# Antibody design against a Stenotrophomonas DUF2384 domain-containing protein

Target, the DUF2384 domain-containing protein: MMTIPTDELSREELSGSALRAFFNLAARWQLSGPQQRALLGSPPDAFYEAWARGAYEHIDAEVLVRISYLLGIYKALHILLPDPIQADGWIRRPNMAPMFAGNTVLDFICRGGLRELRDVRSYLDGQHVST

Starting antibody Fv, numbered sequentially along each chain: VH: QVQLVQSGAEVKKPGASVKVSCKASGYISIVSDISWVRQAPGQGLEWMGVIDPEGNTTYAQKLQGRVTMTTDTSTSTAYMELRSLRSDDTAVYYCARTLFFIIDVWGQGTTVTVSS VL: DIQMTQSPSSLSASVGDRVTITCRASEDISIFLSWYQQKPGKAPKLLIYAANLLQTGVPSRFSGSGSGTDFTLTISSLQPEDFATYYCQQDLRGYTFGQGTKLEIK

Structure prediction before any mutation:
């Protein structure tokens, strides 16, 4: 179970660092605005727009949990796929694994919630060459 | 404010063990890893290992077999035990919160001196 | 293990100087690199994460660049409080620090 610090200063500092990392990831994955909003849990447009311009207040705990999963997925891909072009492109390639059924992983996680993010993370963990 | 408060300085003889505690205070709402890093006098930072909230550990290869990291979730305290101490284990030992891939909160450090 | 090599090991500079410190990884670590500042008797302080993202509260005169194997920390106009030792650290696989760069007053 994940929960967020109630200390307003610590929360603002963590939220800023997490969102800057998310927007860096969004650029590397070439995410559209709608895709970015979906991955952040579809926050009110005004909150998303403020975050995108660097005003990092009022971030729900779920947003931080989502970013944590997304950064974990990004890191796992760079461990598994040493070629950065392959790692950064993976989320957009159709995936025939039963969980994805020929859809892209990006579509799967944009349509889903926290469970789908967790499932992708677990899927990638199962792809390690050594156990 | 999130703080990591470590136990006090220790003086040990070669062959002994030391156990350093690291207590999280304030509201820590995000479950995070704890890293341990040490620094010998006049030397750089050396990562020792990391423990996750479920108790799984990864240790630096150099220290494998001599170090044990544990946590007590009921008291929000992490522990690092280093066994079979040698004089070159004299160092300041830090615990640090690792959140996502960021080490963003450090303890104040615990000086461990190993001398005969 | 991934080895991190910093250059230079030490340097002397004056207030107002532009300073660069480099860090090289023994293998491609993408953007998984952080920079820390440490003053004597104090714990390290995070400056830069993900190669080029500035940590909250860190002055904008600090910047990071690079990806893959070669990374740079830049201080655009050195201030008195910036005299410290600087460490790079990779976090792709494990956590490995560079040996440090001591920045001293000229």
């Amino acid at each position: 179970m994940m929960t967020i610090p109630t200390d307003e200063l610590s929360r603002e500092e963590l939220s800023g660092s997490a969102l800057r990392a998310f927007f860096n990831l969004a650029a590397r994955w070439q995410l559209s605005g709608p895709q970015q909003r979906a991955l952040l849990g579809s926050p009110p447009d005004a909150f998303y727009e403020a975050w995108a311009r660097g005003a990092y207040e009022h971030i729900d705990a779920e947003v931080l949990v989502r970013i944590s999963y997304l950064l974990g997925i990004y890191k796992a891909l760079h461990i598994l796929l040493p070629d950065p072009i392959q790692a950064d492109g993976w989320i957009r390639r159709p995936n025939m694994a039963p969980m994805f059924a020929g859809n892209t992983v990006l579509d799967f996680i944009c349509r889903g919630g926290l469970r789908e993010l967790r499932d992708v993370r677990s899927y990638l963990d199962g792809q390690h060459v050594s156990t | 404010q999130v703080q990591l408060v470590q136990s006090g300085a220790e003086v040990k003889k070669p062959g002994a063990s030391v156990k350093v505690s690291c207590k999280a205070s304030g509201y820590i709402s995000i479950v995070s890893d704890i890293s341990w890093v040490r620094q010998a006098p006049g030397q750089g930072l050396e990562w020792m290992g990391v423990i996750d909230p479920e108790g799984n550990t990864t240790y630096a290869q150099k220290l494998q077999g001599r170090v044990t990291m544990t946590t007590d979730t009921s008291t929000s305290t992490a522990y690092m035990e280093l066994r079979s101490l040698r004089s070159d284990d004299t160092a300041v030992y830090y615990c640090a919160r690792t959140l996502f891939f960021i080490i963003d909160v450090w303890g104040q450090g615990t000086t461990v001196t190993v001398s005969s | 293990d991934i080895q991190m090599t910093q250059s230079p090991s030490s340097l002397s500079a004056s207030v107002g100087d532009r300073v660069t410190i480099t860090c090289r990884a023994s293998e491609d670590i993408s953007i998984f690199l952080s920079w820390y500042q440490q003053k004597p008797g104090k714990a390290p302080k995070l400056l830069i994460y993900a190669a080029n993202l500035l940590q909250t509260g860190v002055p904008s005169r600090f910047s990071g660049s690079g990806s893959g194997t070669d990374f740079t920390l830049t201080i655009s106009s050195l201030q008195p409080e910036d005299f410290a030792t600087y460490y790079c650290q990779q976090d792709l696989r494990g956590y490995t620090f560079g040996q440090g760069t001591k920045l001293e007053i000229k």

Nothing here was measured in a lab: every structure, and the verdict on every change, is a computational prediction.

## 1. VH V31I

Q: VH V31, in CDR-H1, has no steady target contact. How does isoleucine compare with the parent, the best design so far?

A: By the model, the candidate is about as likely to bind, and the parent stays. I31 makes no steady contact either, so its extra carbon probably has nothing to pack against.

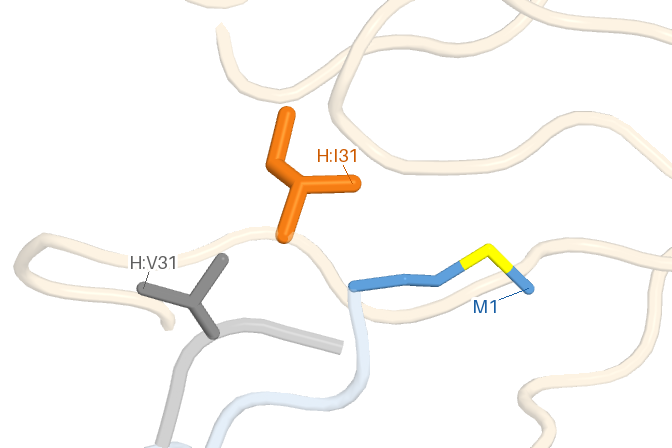
VH V31I near target M1, with the old side chain gray, the new one orange and target residues blue. Dashes in these pictures mark polar contacts in a single prediction; a bond that most other predictions lack is treated as absent in the text.

## 2. VH Y27R

Q: VH Y27, also in CDR-H1, has no lasting hold on the target. What does a positively charged arginine do?

A: The predicted chance of binding hardly moves, so the change is dropped. R27 finds no steady partner. Elsewhere, VH L99 gains contact with target P5 and VH F100 with target I4, to no evident benefit.

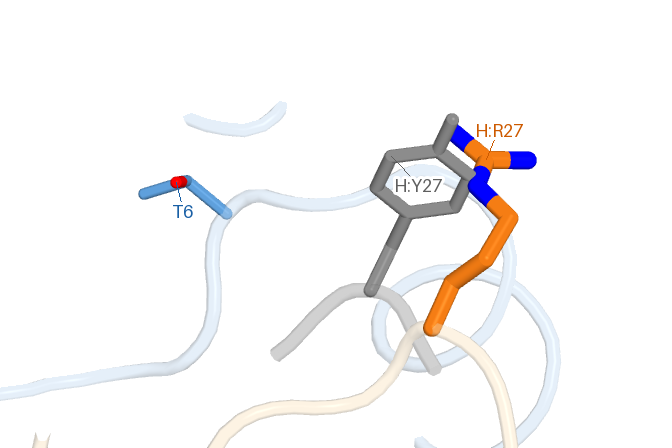
VH Y27R near target T6.

## 3. VL L92R

Q: VL L92, in CDR-L3, rests against target H78 and I79. What happens with arginine?

A: Binding becomes far less likely, by the model, and leucine stays. The complex cannot be placed with confidence, so the new contacts are unknown. A long, charged side chain plausibly suits this partly nonpolar patch poorly.

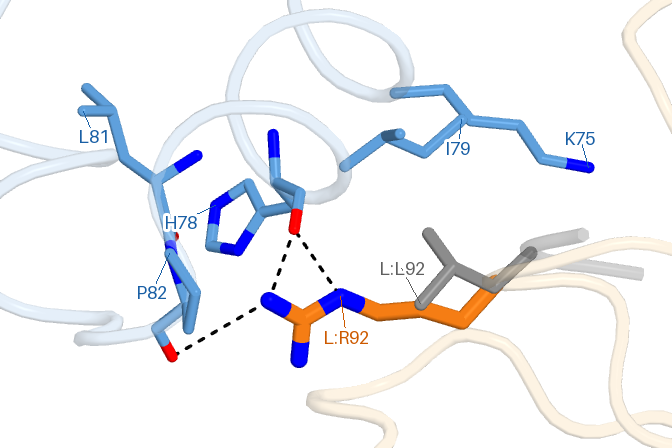
VL L92R with target K75, H78, I79, L81 and P82.

## 4. VH L99V

Q: VH L99, in CDR-H3, lies against target L14. How does the shorter valine fare?

A: The model finds this candidate more likely to bind, and it becomes the parent. V99 still touches target L14, while neighboring VH F100 now also reaches target L64. The compact side chain may let the loop settle better while preserving its hydrophobic contact.

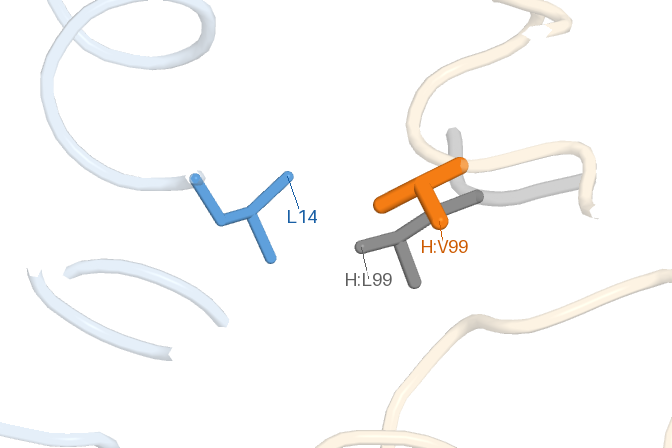
VH L99V beside target L14.

## 5. VL F32L

Q: The ring of VL F32, in CDR-L1, meets target Y74, K75 and H78. What follows when it becomes leucine?

A: The candidate is predicted to be less likely to bind and is set aside. L32 keeps only target K75. The pose shifts, bringing VH I30 onto target L64 and letting VL S30 and Y95 hydrogen-bond to target Y74 and K75, respectively. These gains apparently cannot replace a broad ring lying against aromatic neighbors.

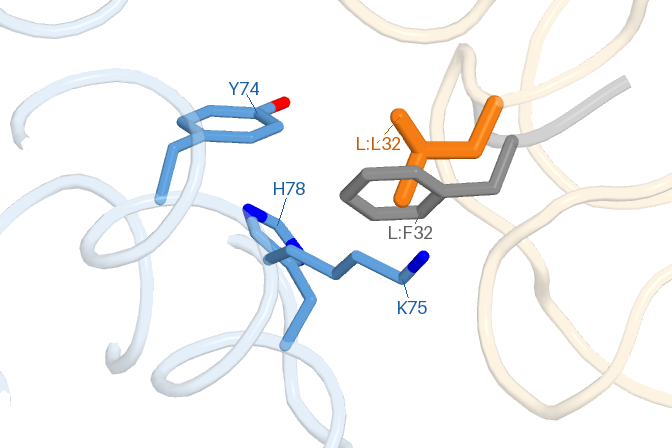
VL F32L with target Y74, K75 and H78.

## 6. VH F100I

Q: VH F100, in CDR-H3, nestles among target L14, A18, L64, S68 and L71. What is the effect of isoleucine?

A: The modelled likelihood of binding falls, so phenylalanine remains. I100 touches only target L71. Isoleucine is hydrophobic too, but seems to lack the reach to span this pocket between helices.

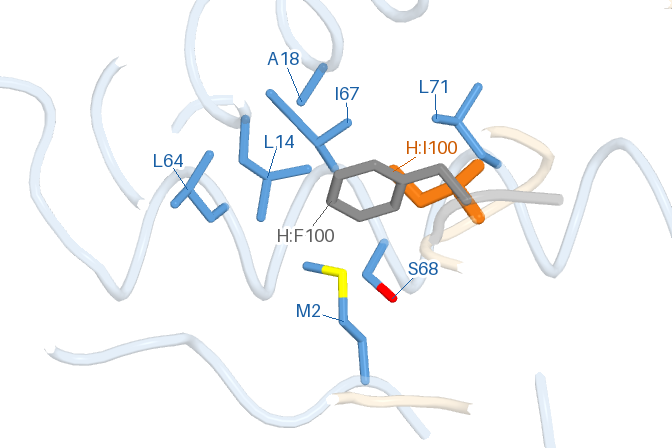
VH F100I among target residues including L14, A18, L64, S68 and L71.

## 7. VH G26L

Q: VH G26, in CDR-H1, has no side chain and no steady target contact. What does adding leucine do?

A: It leaves the antibody less likely to bind, by the model, and is not kept. L26 does reach target D7, but an acidic residue is a poor partner for a greasy one. The loop may also need glycine's backbone freedom.

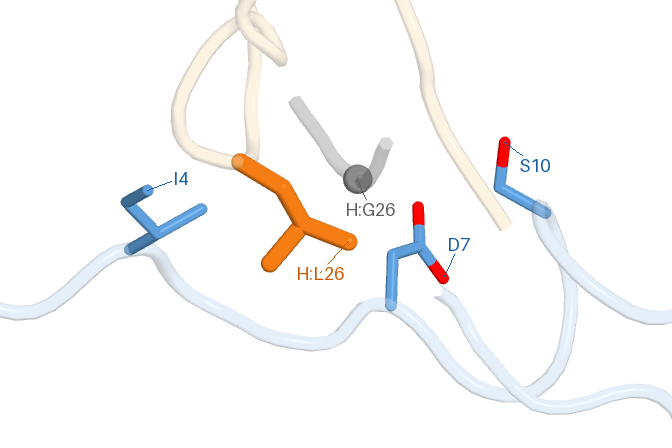
VH G26L near target I4, D7 and S10.

## 8. VH F100S

Q: How does a small, polar serine compare with VH F100 and its contacts with target L14, A18, L64, S68 and L71?

A: The model rates binding far less likely, and the parent stands. S100 only grazes target L64, I67, S68 and L71. In a shifted pose, VH V31 meets target L64 and V65, and VH I102 meets target S17. Serine lacks both bulk and hydrophobicity, which may be why it costs more than isoleucine.

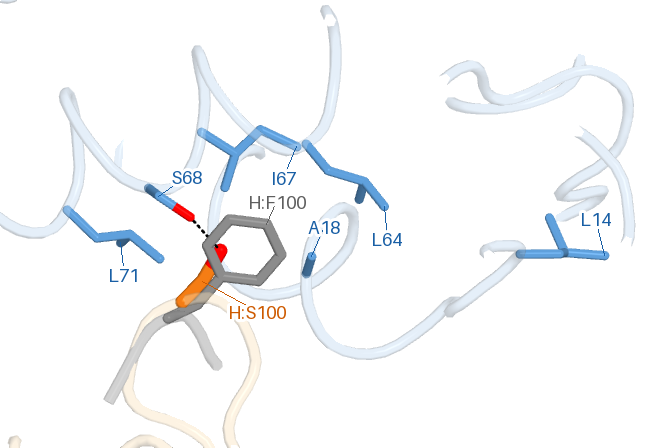
VH F100S with target L14, A18, L64, I67, S68 and L71.

## 9. VH R97N

Q: VH R97, at the base of CDR-H3, just brushes target L14. What comes of asparagine here?

A: This candidate is less likely to bind in the prediction, so arginine stays. N97 has no steady target contact. Losing so light a touch hardly explains the result; arginine's charge or its support of the loop may matter.

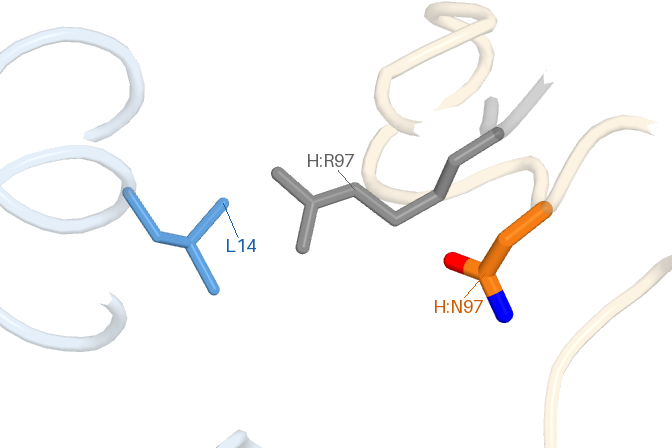
VH R97N near target L14.

## 10. VH I103M

Q: VH I103, in CDR-H3, makes no steady contact with the target. How does the more flexible methionine fare?

A: Binding is more likely, by the model, and this candidate is the new parent, carrying VH L99V too. M103 also stays off the target, but VH R97 gains a salt bridge to target E13 and VH S32 settles against target P5. The benefit is probably indirect, through the way the loop sits.

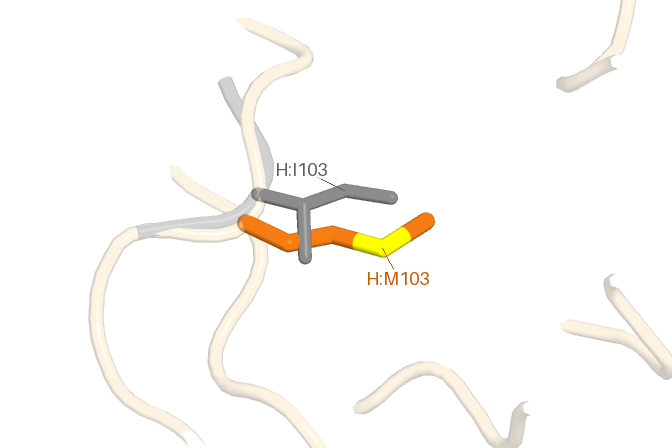
VH I103M, with no target residue close enough to be drawn.

## 11. VH F100H

Q: In this parent, VH F100 touches target I4, A18, S68 and L71. What does histidine, a smaller and more polar ring, do?

A: The predicted chance of binding drops, and the change is discarded. H100 holds only target L71. The pose moves, breaking the VH R97 salt bridge and parting VH S32 from target P5 and VH P53 from target T3. Together, the variants here suggest a need for both size and hydrophobicity.

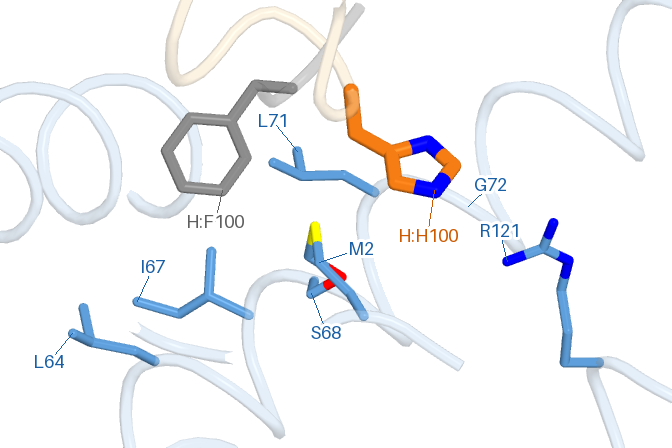
VH F100H among target residues including L64, I67, S68, L71 and G72.

## 12. VH D33Y

Q: VH D33, in CDR-H1, lightly touches target M1. What happens with a bulky tyrosine?

A: By the model, the candidate is less likely to bind, so aspartate stays. Y33 finds no steady partner. The pose shifts, placing VH V31 on target S68 and VL R93 on target I79, while VH S32, P53 and R97 lose target P5, T3 and E13, respectively. The ring may crowd the target's N-terminal segment.

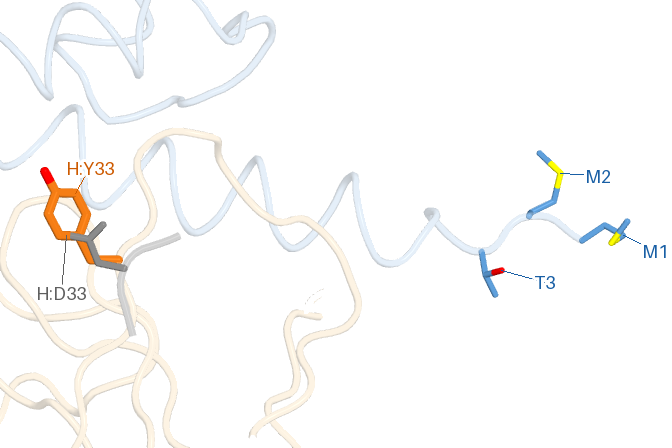
VH D33Y near target M1, M2 and T3.

## 13. VL Y49G

Q: VL Y49, a framework residue, lies against target S17 and hydrogen-bonds to its backbone. What follows from glycine?

A: Modelled binding becomes far less likely, and the parent is retained. G49 has no steady contact. VH S32 also loses target P5, VH V99 loses target I4, and the hydrogen bond from VL S30 to target H78 breaks. Such scattered losses suggest that tyrosine helps seat the whole Fv.

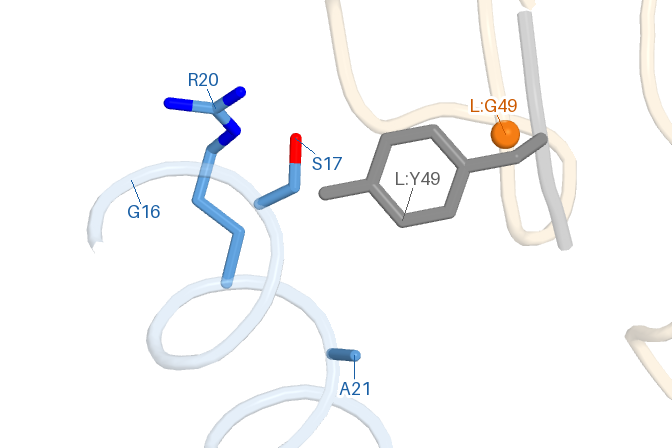
VL Y49G with target G16, S17, R20 and A21.

## 14. VH T57S

Q: VH T57, in CDR-H2, has no steady target partner. How does serine compare?

A: The model sees about the same likelihood of binding, so threonine stays. S57 likewise makes no steady contact, and the missing methyl group seems unimportant.

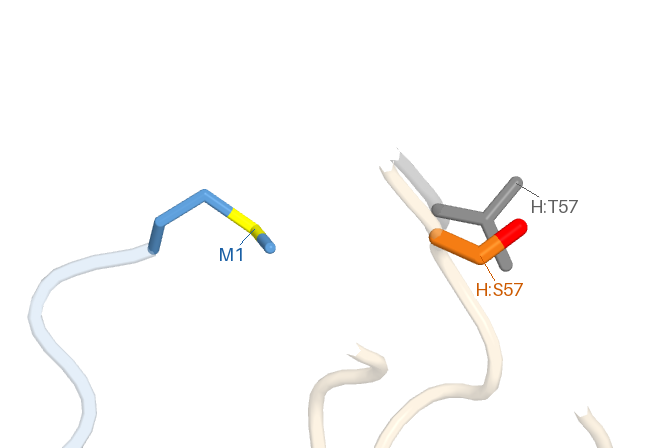
VH T57S near target M1.

## 15. VH F101L

Q: VH F101, in CDR-H3, covers target L71, G72 and K75. What does leucine do there?

A: The result is less likely to bind, by the model, and is not carried forward. L101 retains only target K75, and VH S32, P53 and V99 lose target P5, T3 and I4, respectively. A flat ring probably fits better over the helix surface that glycine leaves open.

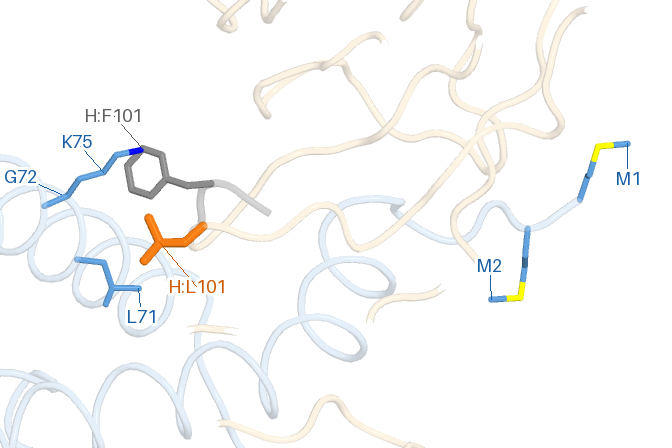
VH F101L with target M1, M2, L71, G72 and K75.

## 16. VL Y49T

Q: VL Y49 both leans on target S17 and hydrogen-bonds to its backbone. How does threonine, which also has a hydroxyl, fare?

A: Binding is predicted to be far less likely, and tyrosine remains. T49 hydrogen-bonds to target S17 but no longer packs against it. VL R93 gains target I79, while VH S32, P53 and R97 lose their contacts with target P5, T3 and E13. As with glycine, the ring's bulk and reach appear to be what is missing.

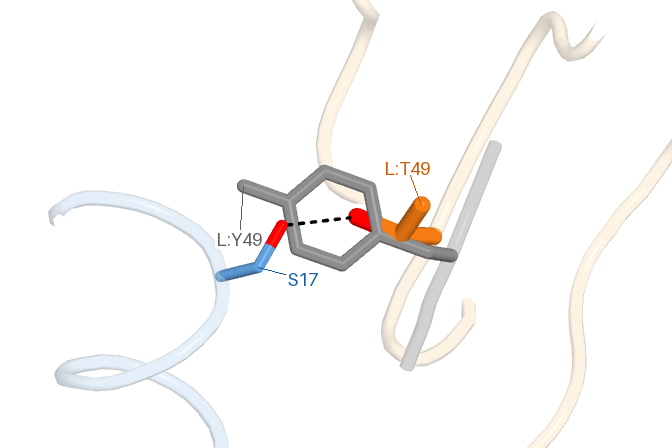
VL Y49T beside target S17, with the old binder laid onto the new pose.

## 17. VL S30K

Q: VL S30, in CDR-L1, sits against target H78 and hydrogen-bonds to it. What is the effect of lysine?

A: The model makes this candidate far less likely to bind, and serine stays. K30 still touches target H78 and hydrogen-bonds to the backbone of target H78 and P82. The pose shifts, however: VH V2 and V31 gain target S10 and V65, while VH S32, P53 and R97 lose target P5, T3 and E13. The long side chain may push the Fv out of position.

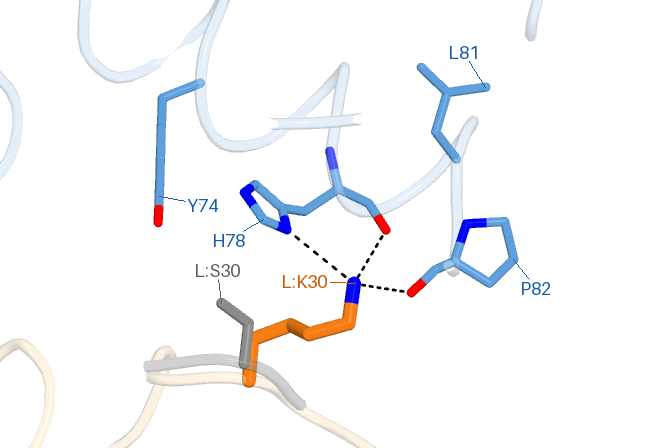
VL S30K with target Y74, H78, L81 and P82.

## The final design

Candidate 10, with VH L99V and I103M, is the best overall. Its predicted interface is confident, and the model finds it far more likely to bind than the starting antibody.

Final sequence: VH: QVQLVQSGAEVKKPGASVKVSCKASGYISIVSDISWVRQAPGQGLEWMGVIDPEGNTTYAQKLQGRVTMTTDTSTSTAYMELRSLRSDDTAVYYCARTVFFIMDVWGQGTTVTVSS VL: DIQMTQSPSSLSASVGDRVTITCRASEDISIFLSWYQQKPGKAPKLLIYAANLLQTGVPSRFSGSGSGTDFTLTISSLQPEDFATYYCQQDLRGYTFGQGTKLEIK

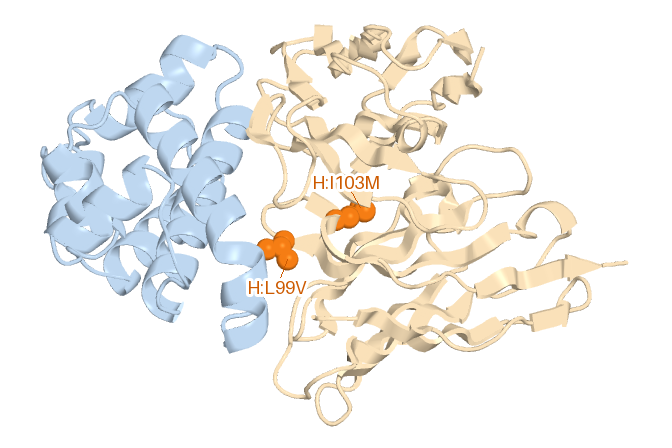
The final complex, with the target pale blue, the binder pale orange and side chains that differ from the start as orange spheres.

## What this target wants

The predictions favor large hydrophobic rings in CDR-H3: VH F100 against target I4, A18, S68 and L71, and VH F101 over target L71, G72 and K75. Around them, they favor a compact valine at VH 99, methionine at VH 103, and arginine at VH 97, which pairs with target E13.

On VL, they favor aromatic Y49 against target S17 and F32 against target Y74, K75 and H78, with a small, polar S30 and a nonpolar L92 beside target H78. VL L54, Q55 and T56 add hydrogen bonds around target S17 and R20, and VL D91 forms a salt bridge to target K75, though these positions are untested.

The model argues against shrinking the contact rings, putting long positive side chains at VL 30 or 92, and adding bulk at VH 26 or 33. New contacts alone are a poor guide, since every candidate with a shifted pose is predicted to be less likely to bind, even when it gains some.